Nanobody variants against a Rhodospirillales cupin protein

Target, the (S)-ureidoglycine aminohydrolase cupin domain-containing protein from Rhodospirillales: MIKRLVNAGGLPSADLEDWGKVAVPIGEPVAQLRGTSPTEKGKEPDFGIWECSPGKWQRQIKNAEFAHFVAGRCTFHAENGQVIDISAGDALYFPANSMGVWEIHETVRKTYILLP

Starting nanobody, numbered sequentially rather than by an antibody scheme: EVQLVESGGRLVRTGGSLRLSCAASGFTFSDASFGWFRQAPGKEREVVAAILWGGSITWHADSVKGRFTISRDNAKNTVYLQMNSLKPEDTAVYYCAATDTDLEGPDSFEYWGQGTQVTVSS

Modelled complex:
């Protein structure tokens, strides 16, 4: 079945589900996650809308990920030393087992898919 | 079955030291990332330290930085929290937690121990 992420950039944050605070925050503020995923677990790759409020936090990305950022500003400080500044309109490919620190400057929103 | 068993929690005086241990089984230890969490009475559970699977990366909360050190011993399948210069505000139940998948939000740590009580007296 073809599935849609309708108006990903324009949905109010209140319409996204509360996905809780980040697991390993660095200092304050503590980033908060919101999102929605129409994924049928076990049947298709995880995809959806992801939103993150300002803060620094540790991230481990087990599965490869393609993401298109539709709002906000952030910086990813990869373990290998790469530093990537991200703005609305950018799309990124994260190889499997990417690790680093998110630095969220302005609330970011992305559409994403995790690749098997 | 994945199991995490904490040990080492006890009553100690302010300024004292304590080492917590977390024995892990049921997964490939070297593929897992670990965290130490604590929950004081009436407070939310908070992460105090983490150690990632893919390298020597460790993280410590500002409130414990310089006093607590997370480490791992892959030969013993054990994660440690060395706690020095203990303060009464460190009094809490300490939990070991693990993930062998993504590390992101609060559901990322999917395996949890039962907790060990640390009490720091004035």
């Amino acid at each position: 079945m073809i599935k849609r992420l309708v108006n990903a950039g324009g949905l109010p944050s209140a319409d996204l589900e509360d996905w809780g605070k980040v697991a390993v925050p660095i200092g304050e503020p503590v980033a908060q996650l919101r999102g929605t995923s129409p994924t049928e677990k076990g049947k298709e790759p995880d995809f959806g809308i992801w939103e993150c409020s300002p803060g620094k936090w540790q991230r481990q990305i087990k599965n490869a990920e393609f993401a298109h950022f539709v709002a906000g500003r952030c910086t990813f400080h990869a373990e290998n030393g790469q530093v990537i500044d991200i703005s609305a309109g950018d799309a990124l490919y994260f190889p499997a087992n990417s690790m680093g620190v998110w630095e969220i400057h302005e609330t970011v929103r992305k559409t994403y898919i995790l690749l098997p | 079955e994945v199991q995490l068993v904490e040990s080492g929690g006890r009553l100690v005086r302010t300024g004292g030291s304590l080492r917590l241990s977390c024995a892990a089984s049921g997964f490939t230890f070297s593929d897992a990332s670990f965290g130490w969490f604590r929950q004081a009475p009436g407070k939310e559970r908070e992460v105090v330290a983490a150690i990632l699977w893919g390298g020597s990366i460790t993280w410590h909360a500002d409130s414990v930085k310089g006093r607590f050190t997370i480490s791992r011993d892959n030969a013993k399948n054990t994660v440690y929290l060395q706690m020095n210069s203990l303060k009464p505000e460190d009094t809490a139940v300490y939990y070991c937690a693990a993930t062998d998948t993504d590390l992101e939000g609060p559901d990322s740590f999917e395996y949890w121990g039962q907790g060990t009580q640390v009490t720091v007296s004035s």

All structures, and all gains, losses and neutral results, were computed rather than measured.

1. G105I seemed to diminish predicted affinity. In the binder's CDR3, G105 had only grazed target K21, V22, A23 and L33. With isoleucine, the binder could not be placed reliably, perhaps because a large, branched side chain crowded this spot. The starting design remained the current lead.

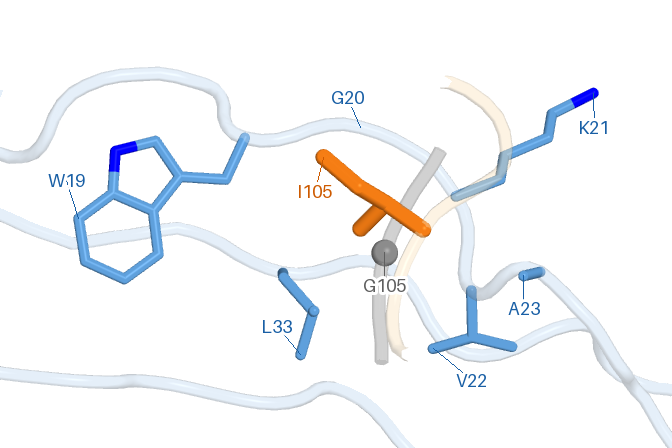
G105I near target K21, A23 and L33, with the old residue gray, the new one orange and target residues blue. Only one of the repeated predictions is pictured each time, with dashes for its possible hydrogen bonds; a bond that most other predictions lack is treated as absent in the text.

2. In this model, W53S/L103Y appeared to leave the binder far worse at binding the target. W53 in CDR2 had rested against target Q60, N97 and M99, and L103 in CDR3 against target A23, V24 and Q60. No dependable pose emerged, and either the lost indole or the bulkier tyrosine could have been responsible.

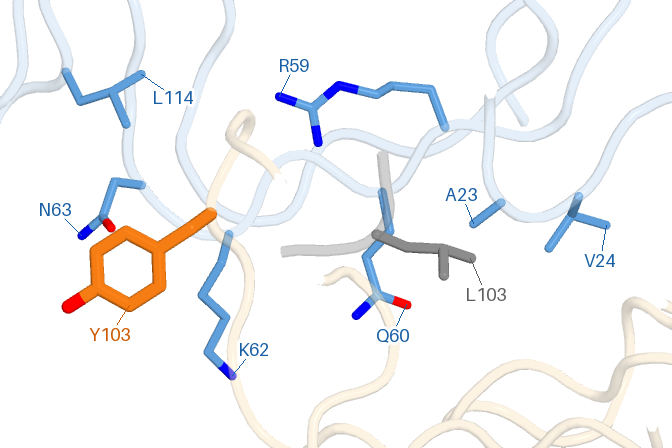
L103Y laid onto the earlier pose, near target A23, V24 and Q60.

3. Adding L103I/G105S to the binder was expected to make binding weaker. Besides packing, L103 had hydrogen-bonded through its backbone to target R59 and Q60. Branching nearer the backbone or losing glycine's flexibility might have disturbed the loop, but the pose was too uncertain to tell.

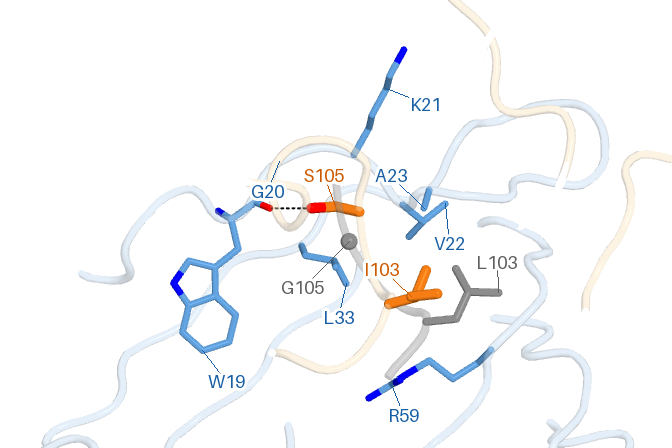
L103I/G105S near target K21, A23, L33 and R59.

4. Following W53H/P106W, the binder was predicted to bind about as strongly as before. In a shifted pose, H53 hydrogen-bonded to target Q60 and N97, where tryptophan had packed. W106 traded proline's contacts with target W19 and G20 for K21 and A23. Hydrogen bonds lost from binder S33 and W59 may have offset these gains, and neither mutation was kept.

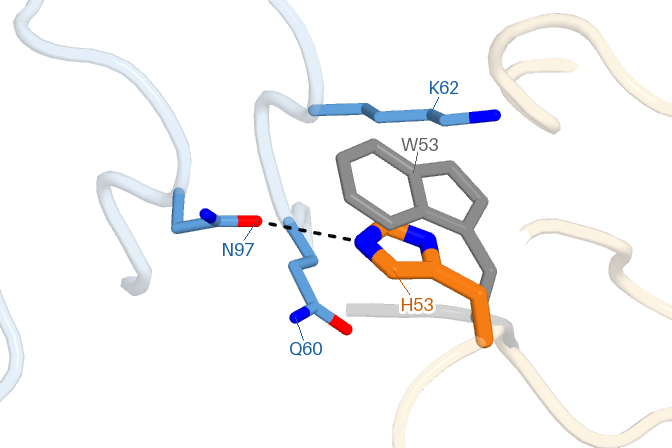
W53H near target Q60, K62 and N97, with the old binder laid onto the new pose.

5. P106V seemed to enhance computed affinity and became the current lead. The pose shifted, and V106 lay against target K21, forming a backbone-to-backbone hydrogen bond with it. Proline lacks a backbone NH, so replacing it plausibly helped this pairing. Binder E110 also gained a salt bridge to target K41, while binder L103 lost contacts with target V24 and Q60.

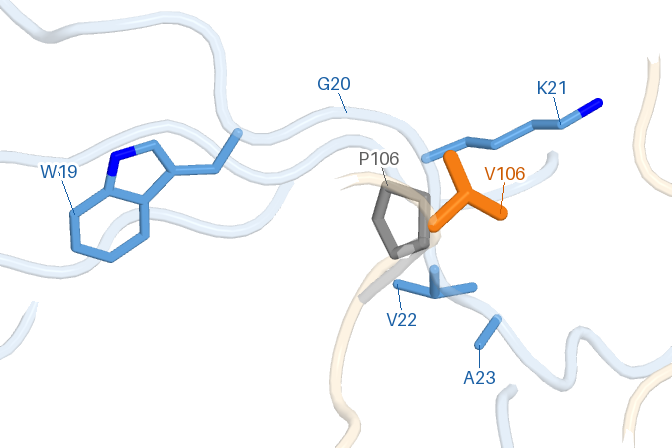
P106V beside target W19, G20 and K21.

6. In this model, G105S appeared to leave binding no better or worse, and it was not kept. Serine added a hydrogen bond to the backbone of target W19, which glycine had merely brushed. This tolerance suggested that L103I had been the problem in variant 3, although the background differed.

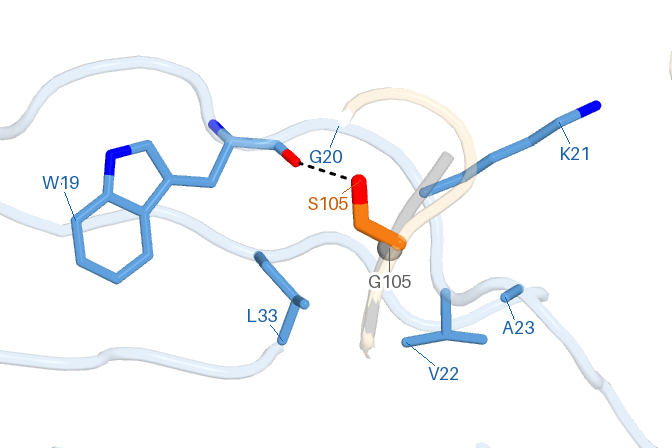
G105S beside target W19, K21 and L33.

7. Adding G105S/F109Y was predicted to make binding tighter, and both mutations were carried forward. S105 again bonded to the backbone of target W19, and binder E104 gained packing against target L33. Since serine alone had been neutral, F109Y apparently mattered, by itself or with S105. Neither ring at this CDR3 position held a steady target contact, so the contacts did not explain how.

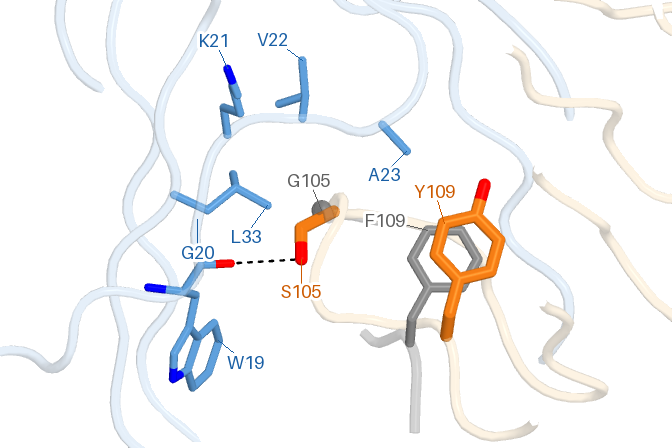
G105S/F109Y, with target W19, K21 and L33.

8. Following D102N/S108D, the modelled binder bound far more strongly and became the current lead. In CDR3, N102 gave up aspartate's salt bridge to target R59, kept the hydrogen bond to the K62 backbone, packed against I61 and bonded to N63. An amide both donates and accepts hydrogen bonds, which may have suited this target loop. Binder position 108 had no lasting contact before or after, but an indirect contribution remained possible.

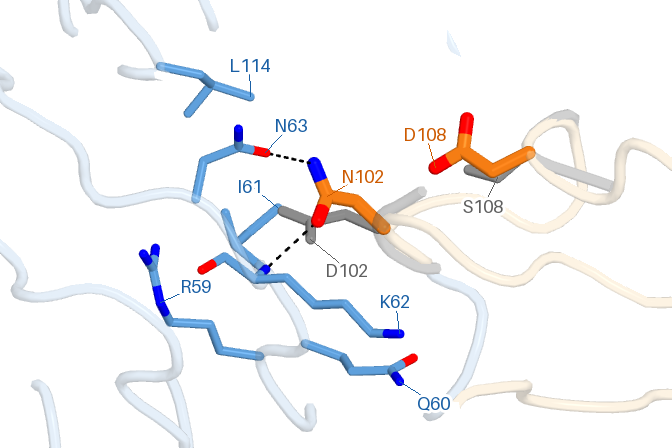
D102N/S108D, with target R59, I61, K62 and N63.

9. S105W seemed to diminish predicted affinity sharply. Tryptophan lay against target W19 and L33 but lost serine's hydrogen bond to the W19 backbone, and binder V106 no longer packed against target K21. As with isoleucine, bulk here probably kept the loop from settling.

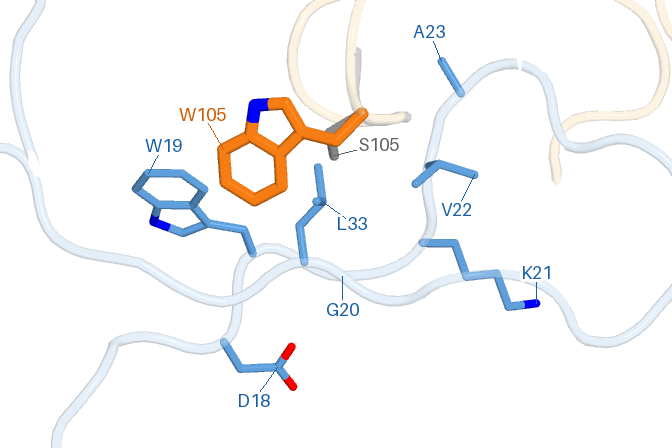
S105W near target W19, K21 and L33.

10. In this model, S33D/W53K appeared to leave the binder worse at binding. Position 33 in CDR1 stayed at the fringe of the interface. W53 had covered target Q60, K62 and M99, whereas K53 put a positive charge near target K62. Repulsion was a likely cost, though the mutations were not separated.

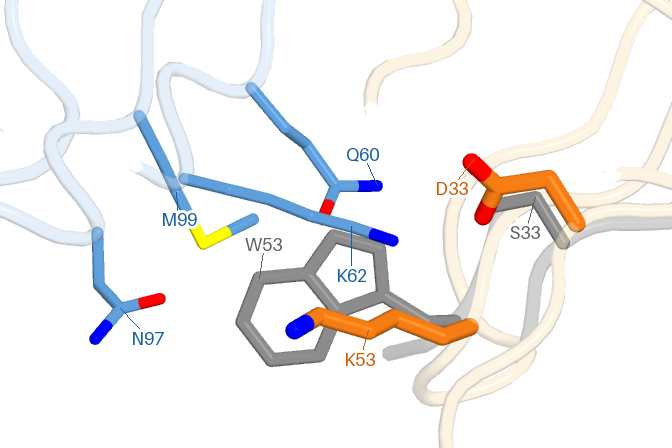
S33D/W53K near target Q60, K62 and M99.

11. Adding D100S/D107N was expected to make binding tighter, and this variant became the current lead. S100 preserved a backbone hydrogen bond to target K62. N107 bonded to the backbone of target W19, which aspartate had only skimmed. Either the new bond or the removal of two negative charges from CDR3 could have helped.

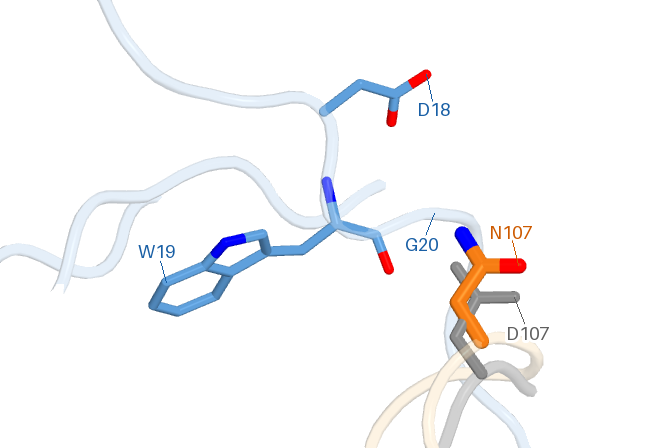
D107N beside target D18, W19 and G20.

12. Following W59I/E110D, the binder was computed to bind far more weakly. In CDR2, W59 had lain across target V24 and P25, while the smaller isoleucine met V24 and I26. At the end of CDR3, D110 lost glutamate's salt bridge to target K41, presumably for lack of reach. Both losses could have contributed.

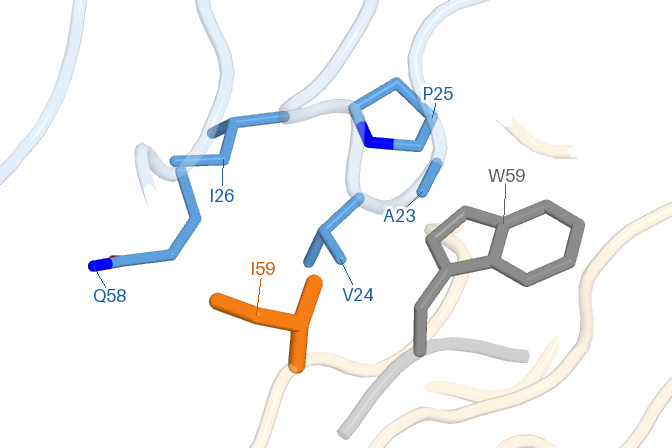
W59I near target V24, P25 and I26.

13. N102D/V106P seemed to diminish modelled affinity greatly. Both mutations restored starting residues. D102 recovered the salt bridge to target R59 but lost the hydrogen bond to N63, and P106 lost the backbone pairing with target K21. Those hydrogen bonds appeared more valuable than charge pairing with R59.

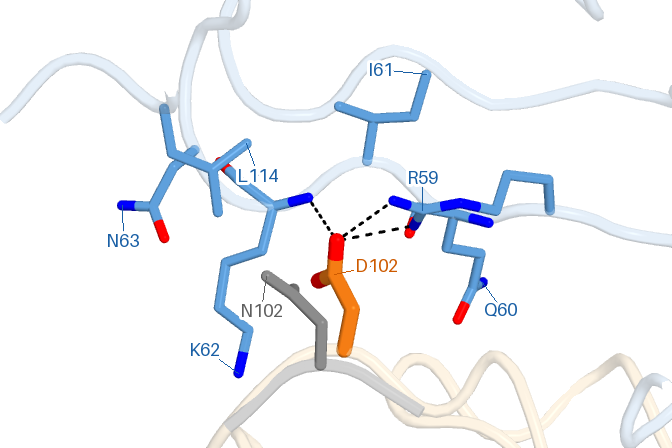
N102D near target R59, K62 and N63.

14. In this model, T58S/E104R appeared to leave the binder much worse at binding. T58 in CDR2 had scarcely reached the target, and serine made no steady contact. E104 had hydrogen-bonded to target W50 and packed against W57 and I61. Arginine lost these contacts and brought its positive charge close to target R59, making it the likelier cause, though it was not tested alone.

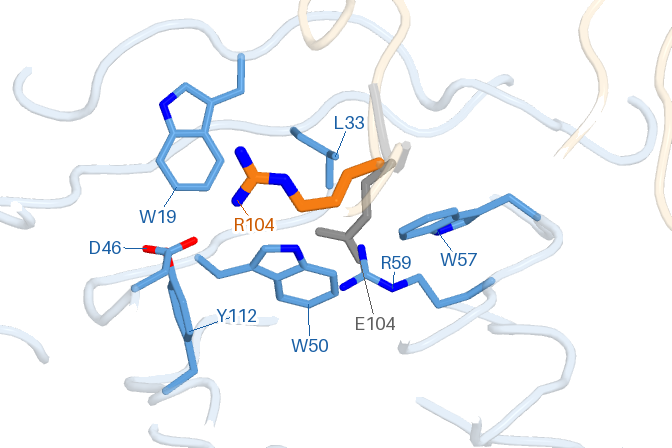
E104R among target W19, W50, W57 and R59.

15. Adding I57S/V106W was predicted to make binding much weaker. I57 in CDR2 had packed against target Q58, Q60 and M99, whereas serine reached only Q58. W106 kept the backbone pairing with target K21 and added contacts with V22 and A23, but binder S105 lost its bond to the target K21 backbone. Reduced CDR2 packing, crowding in CDR3 or both may have been responsible.

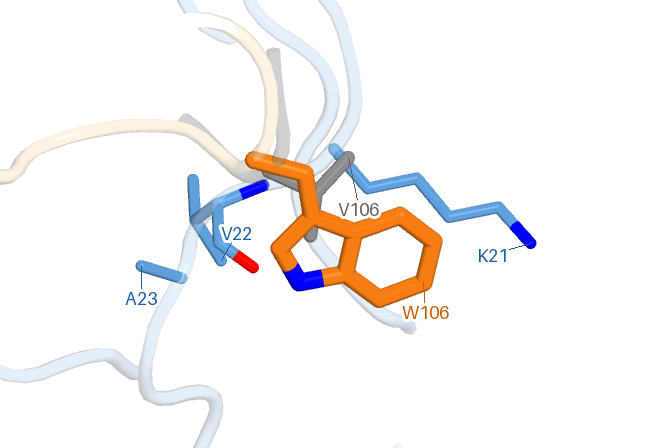
V106W beside target K21, V22 and A23.

16. Following W53E/I57V, the binder was expected to bind about as strongly as before, and the current lead was unchanged. E53 replaced tryptophan's packing with a salt bridge to target K62, while V57 only brushed target V24 and Q58. The charge pair, together with new packing from binder L52 and L103, may have compensated for the smaller side chains.

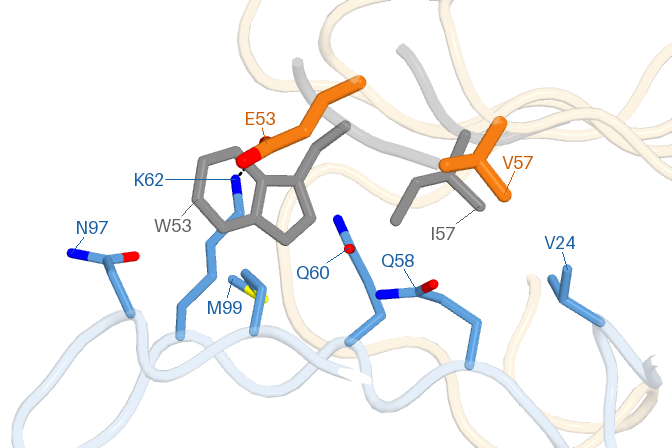
W53E/I57V near target Q58, Q60, K62 and M99.

The best design was variant 11, which carried D100S/D102N/G105S/P106V/D107N/S108D/F109Y, all in CDR3. It had a confidently modelled interface and was predicted to bind far better than the starting nanobody.

Final sequence: EVQLVESGGRLVRTGGSLRLSCAASGFTFSDASFGWFRQAPGKEREVVAAILWGGSITWHADSVKGRFTISRDNAKNTVYLQMNSLKPEDTAVYYCAATSTNLESVNDYEYWGQGTQVTVSS

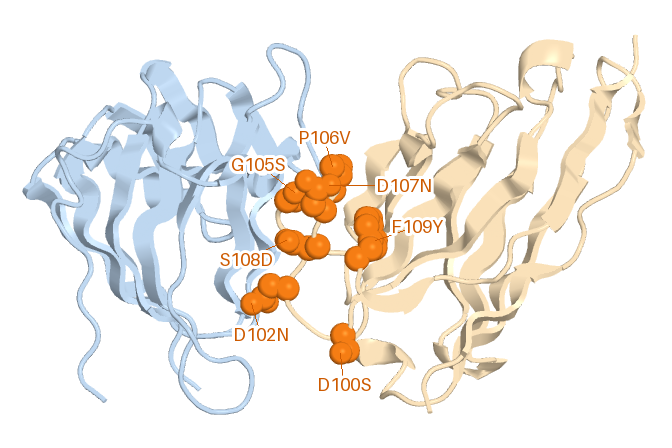
The final complex, with the target pale blue, the binder pale orange and side chains changed from the start as orange spheres.

The predictions favored a CDR3 that hydrogen-bonded to the target backbone at W19, K21, A23 and K62. On the binder, this meant a small residue at 105, valine rather than proline at 106, and glutamate at 104 reaching target W50. Neutral polar residues at 100, 102 and 107 were favored, as were leucine at 103 and a glutamate at 110 long enough to meet target K41, though all of these rested on paired mutations. Binder D108 and Y109 accompanied gains without steady target contacts.

In CDR2, the predictions favored keeping W59 over target V24 and P25, and a hydrophobic residue at 57 near target Q58. Binder position 53 accepted tryptophan or, in paired variants, histidine or glutamate. The changes to avoid were bulk at 105 and, on the less direct evidence of pairs, substitutions at 103, serine at 53 or 57, smaller side chains at 59 and 110, and positive charges facing target R59 or K62.